# Designing a minibinder for a PepSY domain-containing protein

Target, PepSY domain-containing protein: MPHHDKVILAGVIGHVFAHRFTVDTGDSVHLADLGPKGLEVFSLEPGLAVTIEGERRPSEIKVVRIAKKGGPYSELEHKRPHHPPRDKQADIKDSDASADAALAAARKAGWTVTGSVDRKPKHYEVLARKGKGEWTELHIDFSGNIYKEKVADQVKWSIE

Starting binder: DILEEIYNFLKKKYSKKEIKKLGKKYYEENDFDDDTEEEFKKGQGAKLFELFKKYYKSGLFKKPFEKQLLAFYYQYYYNQ

Structure prediction before any mutation:
């Protein structure tokens, strides 16, 4: 059975930046993350004494529940809008068809594509251009919506 | 530009190729929530980078902050 890296820490909130914060235990400082939805159920305030329970990640603790000292826990839900379920990861094996859909979406929006597609955990990246314009990296979610355009990195895409 | 400042810090220790490779590794392993570029631009990255400089001298939080910067750079430069 795989072991999960569960952690429980008690300390004082030091710095807050959006849904992330530091916890100072006296001997160490830890970076923790409530997730974007966590701010709806728990207010982060510098100086607040808390207990957190979560999963240890390489650079932060992904918080599952948090409590003010002496208070009840708030349960947290992390937002993963493009996160595939584990069973649907097998359906991702048919991603060649999904990659073709991303190319088709780019063409429908008026882009000329080379057929170069890069699959990321939450979207496709497509190399495209309009006319004689600069090569552009399109970001297309798994629903086929183009949500970002940026100048293509020549090294990443091997553009000569 | 905060991404340029993060890169300039990281390149003191890592090559460009290493930054991309380690950034991808830590981005995926951290399993970040889908977060908006707007929140990063509202100074989250700048605040974290200033916090990094404060604690870097102590050594107590050095490696987690380096991994966080690598993951953020990948998320907002390469994976956007």
């Amino acid at each position: 059975m795989p072991h999960h890296d569960k952690v429980i820490l008690a300390g004082v909130i030091g710095h807050v930046f959006a849904h992330r914060f530091t916890v100072d235990t006296g001997d160490s400082v830890h970076l923790a993350d409530l997730g974007p939805k966590g701010l709806e159920v728990f207010s982060l305030e510098p100086g607040l004494a808390v207990t957190i329970e979560g999963e240890r990640r390489p650079s932060e603790i992904k918080v599952v529940r948090i409590a003010k000292k002496g208070g009840p826990y708030s349960e947290l839900e992390h937002k993963r809008p493009h996160h595939p379920p584990r069973d649907k990861q097998a359906d991702i094996k048919d991603s060649d068809a999904s990659a073709d859909a991303a190319l088709a979406a780019a063409r429908k929006a008026g882009w000329t594509v080379t057929g170069s597609v890069d699959r990321k955990p939450k979207h496709y990246e497509v190399l495209a251009r309009k006319g004689k314009g600069e090569w552009t990296e399109l970001h297309i979610d798994f629903s086929g919506n183009i949500y970002k355009e940026k100048v293509a990195d020549q090294v990443k895409w091997s553009i000569e | 530009d905060i991404l340029e400042e993060i890169y300039n810090f990281l390149k003191k220790k890592y090559s460009k190729k290493e930054i991309k490779k380690l950034g991808k590794k830590y981005y995926e392993e951290n399993d970040f929530d889908d977060d908006t570029e707007e929140e990063f631009k509202k100074g989250q990255g700048a605040k974290l980078f200033e916090l990094f400089k404060k604690y870097y001298k102590s050594g107590l939080f050095k490696k987690p902050f380096e991994k966080q910067l690598l993951a953020f750079y990948y998320q907002y430069y390469y994976n956007q």

Every structure and every effect below is computed, not measured: each effect rests on how a structure prediction model rates the interface.

## 1. F32→M + E39→D + Q44→F

What happens when these three substitutions enter the starting design together? In the binder, F32 sits in a loop and packs on target E60. E39, in helix 3, has no steady target contact. Q44, in another loop, packs on target F17 and hydrogen-bonds to target R20.

Prediction: The step is expected to hurt, so the starting design remains the baseline. M32 makes only light contact with target R20 and E60, while F44 packs on F17 and R20. Binder D33 also loses its packing on target H78. The thinner contact at position 32 may contribute, though the three changes are not separated.

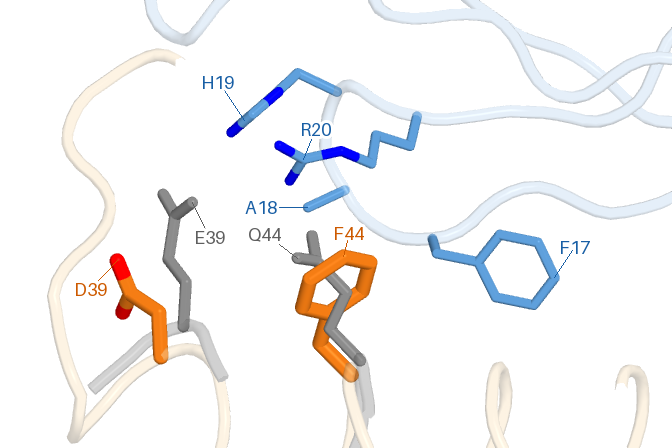
Close-up of Q44→F and E39→D near target F17, A18, H19 and R20, with the old side chains gray, the new ones orange and the target's residues blue. These views use one predicted model apiece and draw its polar contacts as dashes; the text follows the consensus of the predictions, so the two can differ.

## 2. D34→R + Q44→W + Y55→F

How does the starting design respond to a charge reversal and two aromatic side chains? Binder D34, in a loop, shares a backbone-to-backbone hydrogen bond with target K79 and packs on P81. Q44 packs on F17 and hydrogen-bonds to R20. Y55, in helix 4, lightly touches target H15 and V29.

Prediction: Little difference is expected, and the baseline stays as it is. The binder shifts on the target. R34 only grazes P36, K79 and H82, while W44 packs on F17 and A18, and F55 packs on V29. Firmer apolar contact at 44 and 55 may offset what is lost at 34.

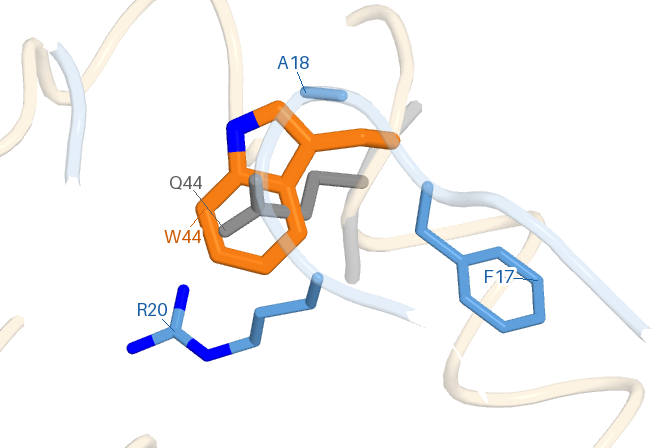
Close-up of Q44→W near target F17, A18 and R20, with the old binder laid onto the new pose.

## 3. F61→Y + P64→A + Q68→L

Can the binder take these changes around helix 5? F61, in the loop before it, packs on target V29, H30 and L31. P64 packs on target S59. Q68 packs on L31 and S59 and hydrogen-bonds to S59 and E60.

Prediction: This step is expected to hurt badly; the baseline is unchanged. The model no longer places the binder with confidence, so no new contacts can be read. One plausible factor is that leucine's side chain cannot hydrogen-bond as Q68 does, but the other two substitutions may matter as much.

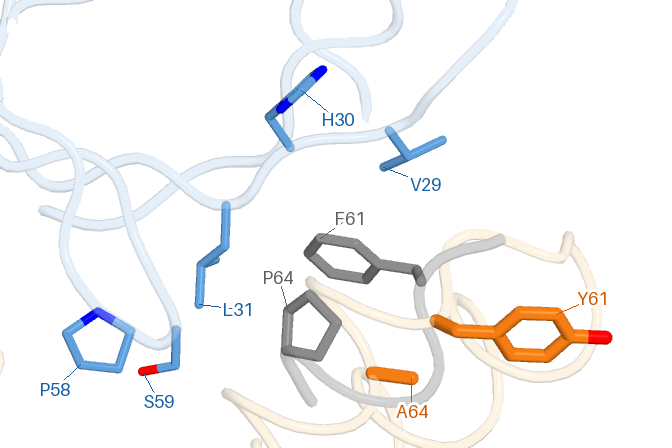
Close-up of F61→Y and P64→A near target V29, H30, L31, P58 and S59, with the variant laid onto the earlier design's pose.

## 4. F32→I + P64→S

What if F32 becomes a branched aliphatic residue and P64 a small polar one? In the baseline, the binder's F32 packs on target E60 and its P64 on target S59.

Prediction: A large loss is expected, and neither substitution is kept. The predicted placement becomes unreliable. Isoleucine lacks the flat aromatic ring of F32, which may weaken the contact with E60, yet the pair does not show which change matters.

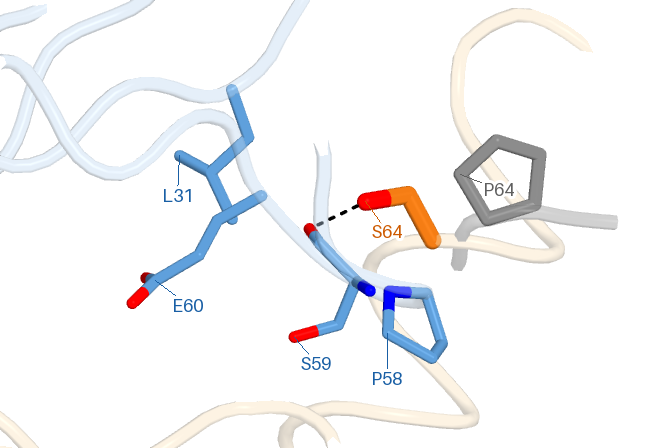
Close-up of P64→S near target L31, P58, S59 and E60.

## 5. Y55→H + K67→D + F72→R

How much does the interface depend on these three helical side chains? Binder Y55, in helix 4, lightly touches target H15 and V29. In helix 5, K67 packs on target P58 and F72 on target R20.

Prediction: The design is expected to fare about as well as before, so the baseline stands. The pose shifts, H55 has no steady contact, D67 packs on P58 and S59, and R72 sits near the like-charged R20. Elsewhere, binder D34 gains a salt bridge with R20 and D35 one with K79, while D31 loses its salt bridge with R57. The new charge pairs may balance the losses.

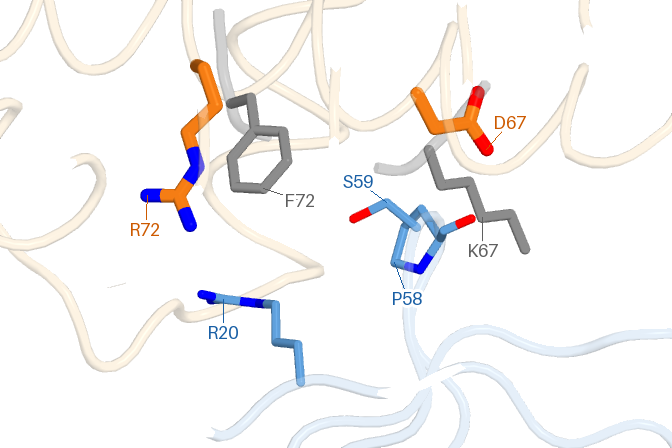
Close-up of K67→D and F72→R near target R20, P58 and S59.

## 6. N30→L + K54→L

What follows when two polar residues become leucine? N30, in binder helix 2, makes a backbone hydrogen bond to target R57, and its side chain hydrogen-bonds to S59, including that residue's backbone. K54, in helix 4, has no steady target contact.

Prediction: It is expected to hurt, and by a wide margin; the baseline does not move. No dependable pose emerges. Leucine's side chain cannot replace the hydrogen bonds to S59, a likely problem, although K54→L is not ruled out as a cause.

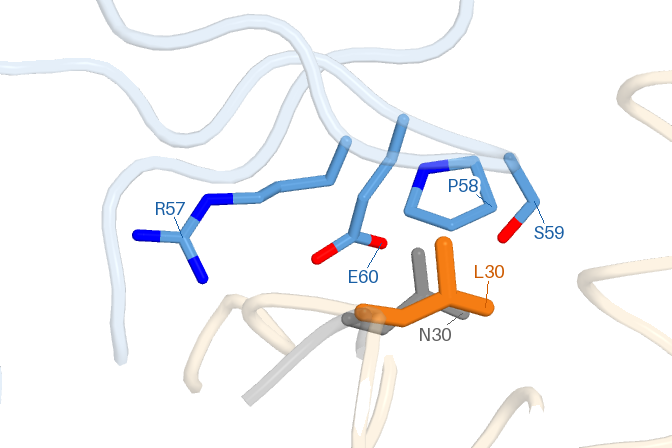
Close-up of N30→L near target R57, P58, S59 and E60, with the variant laid onto the earlier design's pose.

## 7. L51→V + Y55→F

How does helix 4 respond to one shorter aliphatic side chain and one aromatic residue without its hydroxyl? In the binder, L51 packs on target H15 and F17, and Y55 lightly touches H15 and V29.

Prediction: This pair is expected to help. Both substitutions carry forward, and the baseline now has V51 and F55. V51 still packs on H15 and F17, while F55 packs on H15 and V29 rather than just touching them. Binder D33 loses packing on K79. Without its hydroxyl, residue 55 may suit apolar V29 better, but the pair does not isolate that effect.

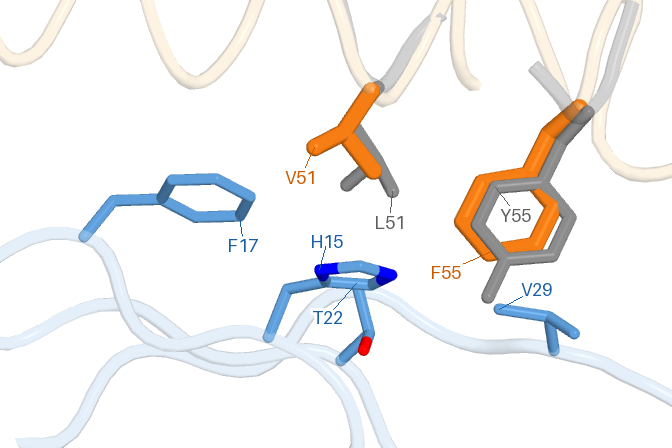
Close-up of L51→V and Y55→F near target H15, F17, T22 and V29, with the old binder laid onto the new pose.

## 8. D31→Q + D34→Y + Q68→D

Can the new baseline do without two loop aspartates while gaining one in helix 5? Binder D31 makes a salt bridge and a backbone hydrogen bond to target K62. D34 only brushes R80. Q68 packs on L31 and S59 and hydrogen-bonds to S59 and E60.

Prediction: A severe loss is expected, and the baseline is retained. The model cannot settle on a pose. Q31 has no charge with which to form the salt bridge to K62, a possible contributor among three simultaneous changes.

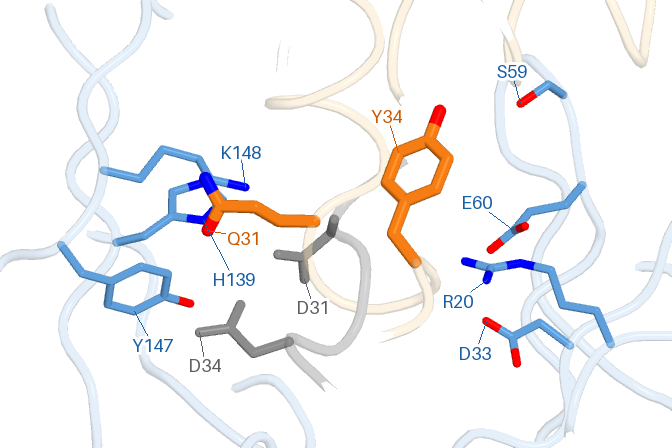
Close-up of D31→Q and D34→Y near target R20, D33, S59, E60, H139, Y147 and K148, with the variant laid onto the earlier design's pose.

## 9. E28→Q + D35→Y + E39→I

Do three acidic residues with little target contact matter? E28, in binder helix 2, and E39, in helix 3, have no steady contact. D35, in a loop, lightly touches target P36.

Prediction: The trio is expected to hurt a great deal, leaving the baseline in place. Confidence in the binder's placement is lost. The baseline contacts do not explain so large an effect, nor do they show which substitution causes it.

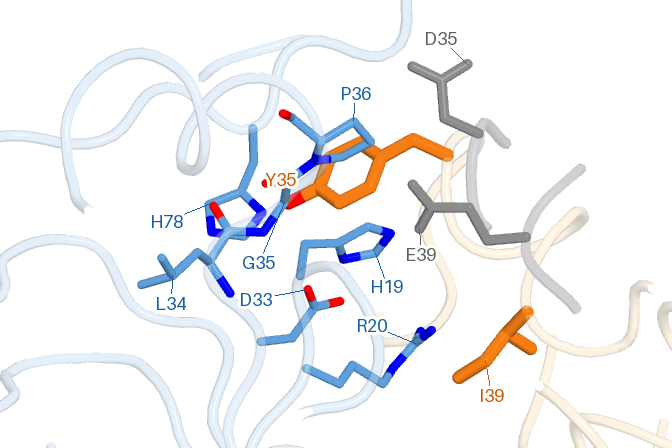
Close-up of D35→Y and E39→I near target H19, R20, D33, L34, G35, P36 and H78, with the variant laid onto the earlier design's pose.

## 10. E29→D + K47→E

What does a shorter acid in helix 2 do alongside a charge reversal in helix 4? Binder E29 packs on target P58, and K47 packs on target F17.

Prediction: Expected to hurt strongly, this step leaves the baseline as it was. The resulting pose is too uncertain to interpret. Aspartate is shorter than glutamate and may reach P58 less well, but the effect of K47→E cannot be separated.

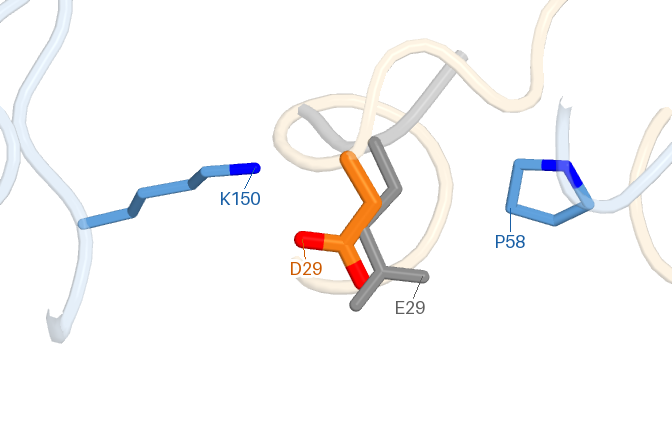
Close-up of E29→D near target P58 and K150, with the variant laid onto the earlier design's pose.

## 11. E29→D + N30→D + Q68→Y

How does the interface around target P58 and S59 take three changes at once? Binder E29 packs on P58. N30 also packs there, and its side chain hydrogen-bonds to S59. Q68 packs on L31 and S59 and hydrogen-bonds to S59 and E60.

Prediction: The three together are expected to do serious harm, and the baseline holds. Again there is no trustworthy placement. Changing two side chains that hydrogen-bond to S59 may disturb that site, but no single substitution can be blamed.

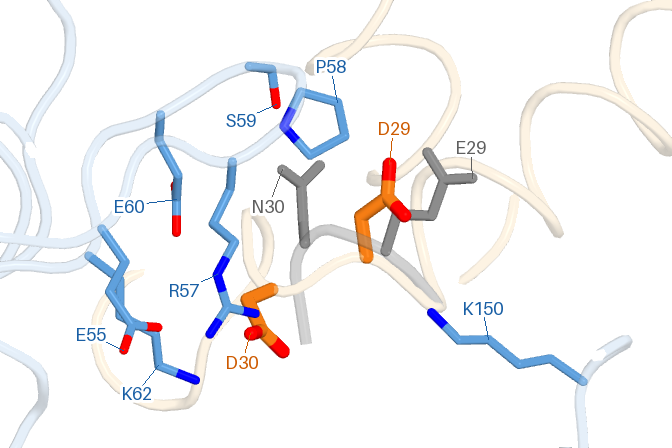
Close-up of N30→D and E29→D near target E55, R57, P58, S59, E60, K62 and K150, with the variant laid onto the earlier design's pose.

## 12. D31→H + E39→P + F61→Y

What if histidine, proline and tyrosine enter at these positions? Binder D31 pairs with target K62 through a salt bridge and a backbone hydrogen bond. E39 has no steady target contact. F61 packs on V29, H30 and L31.

Prediction: This combination is expected to hurt severely, so nothing carries forward. The pose cannot be read with confidence. Proline fits poorly within most helices, so strain in helix 3 is one possibility, alongside the changes at the two contacting positions.

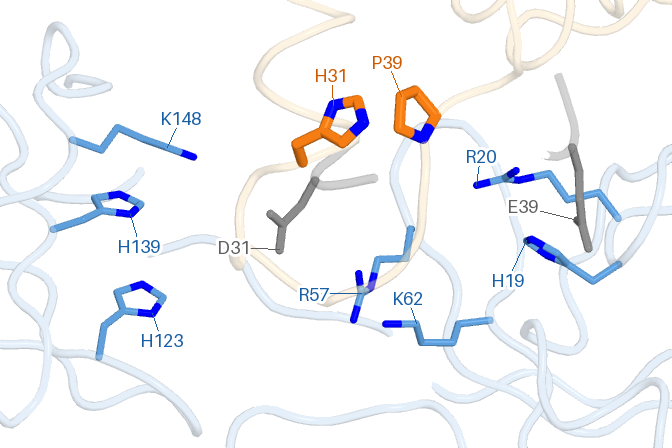
Close-up of D31→H and E39→P near target H19, R20, R57, K62, H123, H139 and K148.

## 13. E28→D + D31→R

What happens when the charge at position 31 is reversed? Binder D31 forms a salt bridge and a backbone hydrogen bond with target K62, while E28 has no steady contact.

Prediction: A large drop is expected, and the baseline remains. The pose shifts: D28 lightly touches target H83, and R31 packs on R57 despite their like charges. Replacing attraction to K62 with repulsion from R57 is a likely reason, though E28→D changes too.

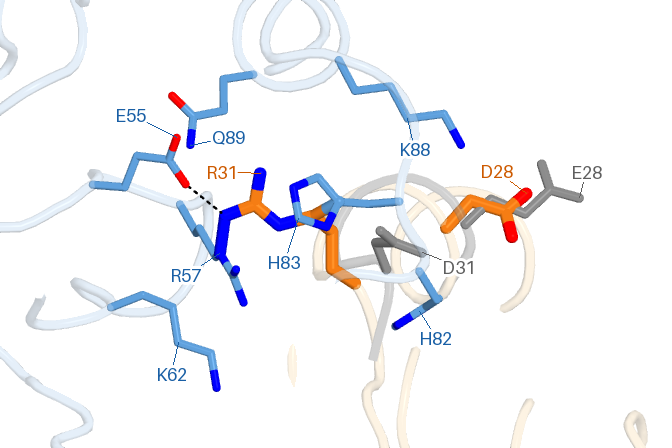
Close-up of D31→R and E28→D near target E55, R57, K62, H82, H83, K88 and Q89, with the old binder laid onto the new pose.

## 14. Q44→M + L48→Q + P64→R

How does the baseline respond when polar and apolar side chains trade places near target F17, and an arginine enters helix 5? Binder Q44 packs on F17 and A18, L48 on F17, and P64 on S59.

Prediction: The trio is expected to help, and all three substitutions join the baseline. In a shifted pose, M44 and Q48 both pack on F17, and R64 packs on S59 despite sitting near like-charged R56. Binder F52 gains packing on F17, and Q80 gains a backbone hydrogen bond to Y147. F61 now packs on S28 but loses H30 and L31, and K47 loses F17. Methionine's apolar side chain may suit F17, but the gain belongs to the group.

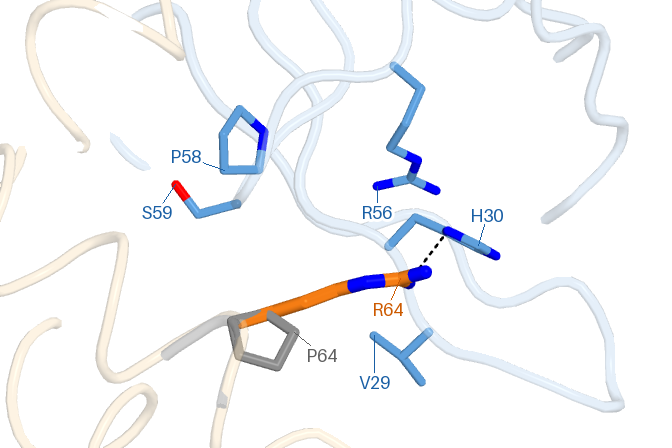
Close-up of P64→R near target V29, H30, R56, P58 and S59, with the old binder laid onto the new pose.

## 15. M44→Q + R64→P

Does the baseline depend on M44 and R64, or can both return to their starting identities while Q48 stays? Binder M44 packs on target F17. R64 packs on S59 near R56.

Prediction: Going back is expected to hurt greatly, so M44 and R64 stay. Q44 has no steady contact here, whereas P64 still packs on S59. Binder F52 loses F17, and Q80 loses its hydrogen bond to Y147; D34 gains a backbone hydrogen bond to K79. Losing an apolar partner for F17 may matter, but the two reversions are not separated.

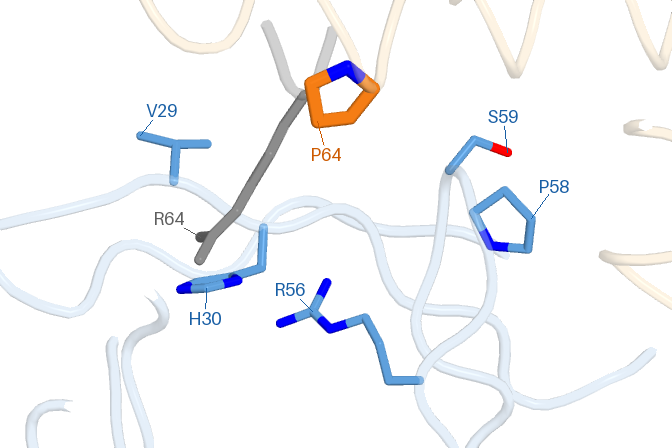
Close-up of R64→P near target V29, H30, R56, P58 and S59.

## 16. F32→Y + M44→Q

Can F32 take on a hydroxyl while M44 becomes glutamine? Binder F32 packs on target E60, and M44 packs on target F17.

Prediction: The pair is expected to hurt heavily, and the baseline stays put. No firm pose is available to show new contacts. Glutamine is more polar than methionine and may suit F17 less well here, but the contribution of F32→Y remains unknown.

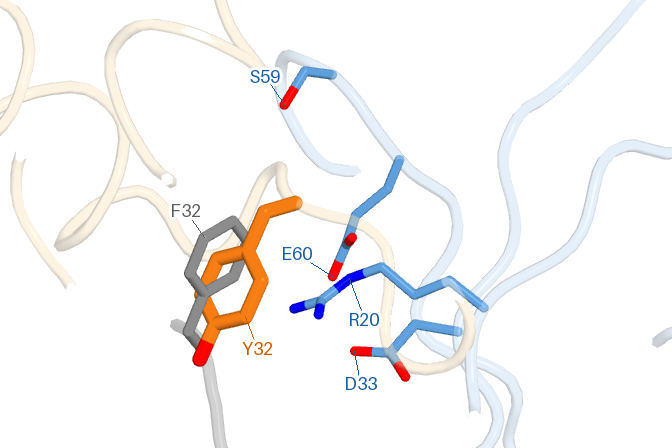
Close-up of F32→Y near target R20, D33, S59 and E60, with the variant laid onto the earlier design's pose.

## The best design and what this target wants

The best design overall is the baseline from step 14. It carries Q44→M, L48→Q, L51→V, Y55→F and P64→R, and is predicted to be far better than the start.

Final binder: DILEEIYNFLKKKYSKKEIKKLGKKYYEENDFDDDTEEEFKKGMGAKQFEVFKKFYKSGLFKKRFEKQLLAFYYQYYYNQ

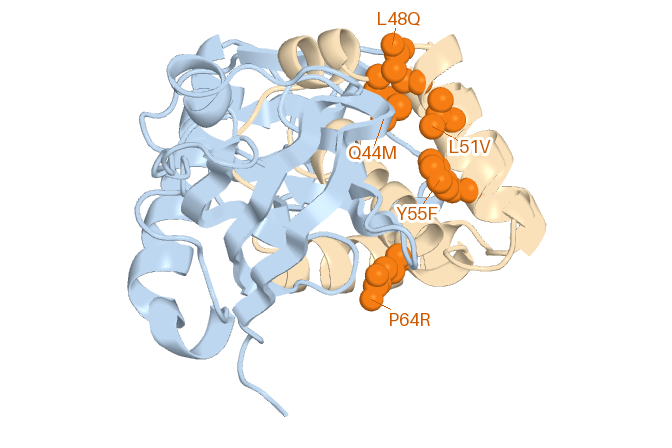
The whole final complex, with the target pale blue, the binder pale orange and the side chains that differ from the start shown as orange spheres.

Around target F17, the predictions favor a largely apolar surface: M44, V51 and F52, with Q48 tolerated. At position 44, aromatic residues bring no gain in their combinations, and glutamine accompanies large losses once the later baseline is in place. F55 suits the neighboring V29.

Around target R57, P58 and S59, the predictions favor keeping E29, N30 and Q68. N30 and Q68 offer hydrogen-bonding side chains, and every combination that changes any of the three fares far worse. R64 is favored within its group, although R56 is nearby.

D31 is best kept acidic, facing R57 and K62; neutral or positive replacements all accompany large losses. F32 and F61 are best left as phenylalanine, since even tyrosine appears only in combinations that fail badly. D33 makes several contacts but is never varied, so its importance is untested.

K67 and F72 seem more forgiving, as their joint change with Y55 makes little difference. What to avoid, then, is positive charge at position 31, loss of hydrogen-bonding side chains facing S59, and a polar residue at 44 in the final setting. Because every step combines substitutions, these remain cautious preferences, not proven single-residue rules.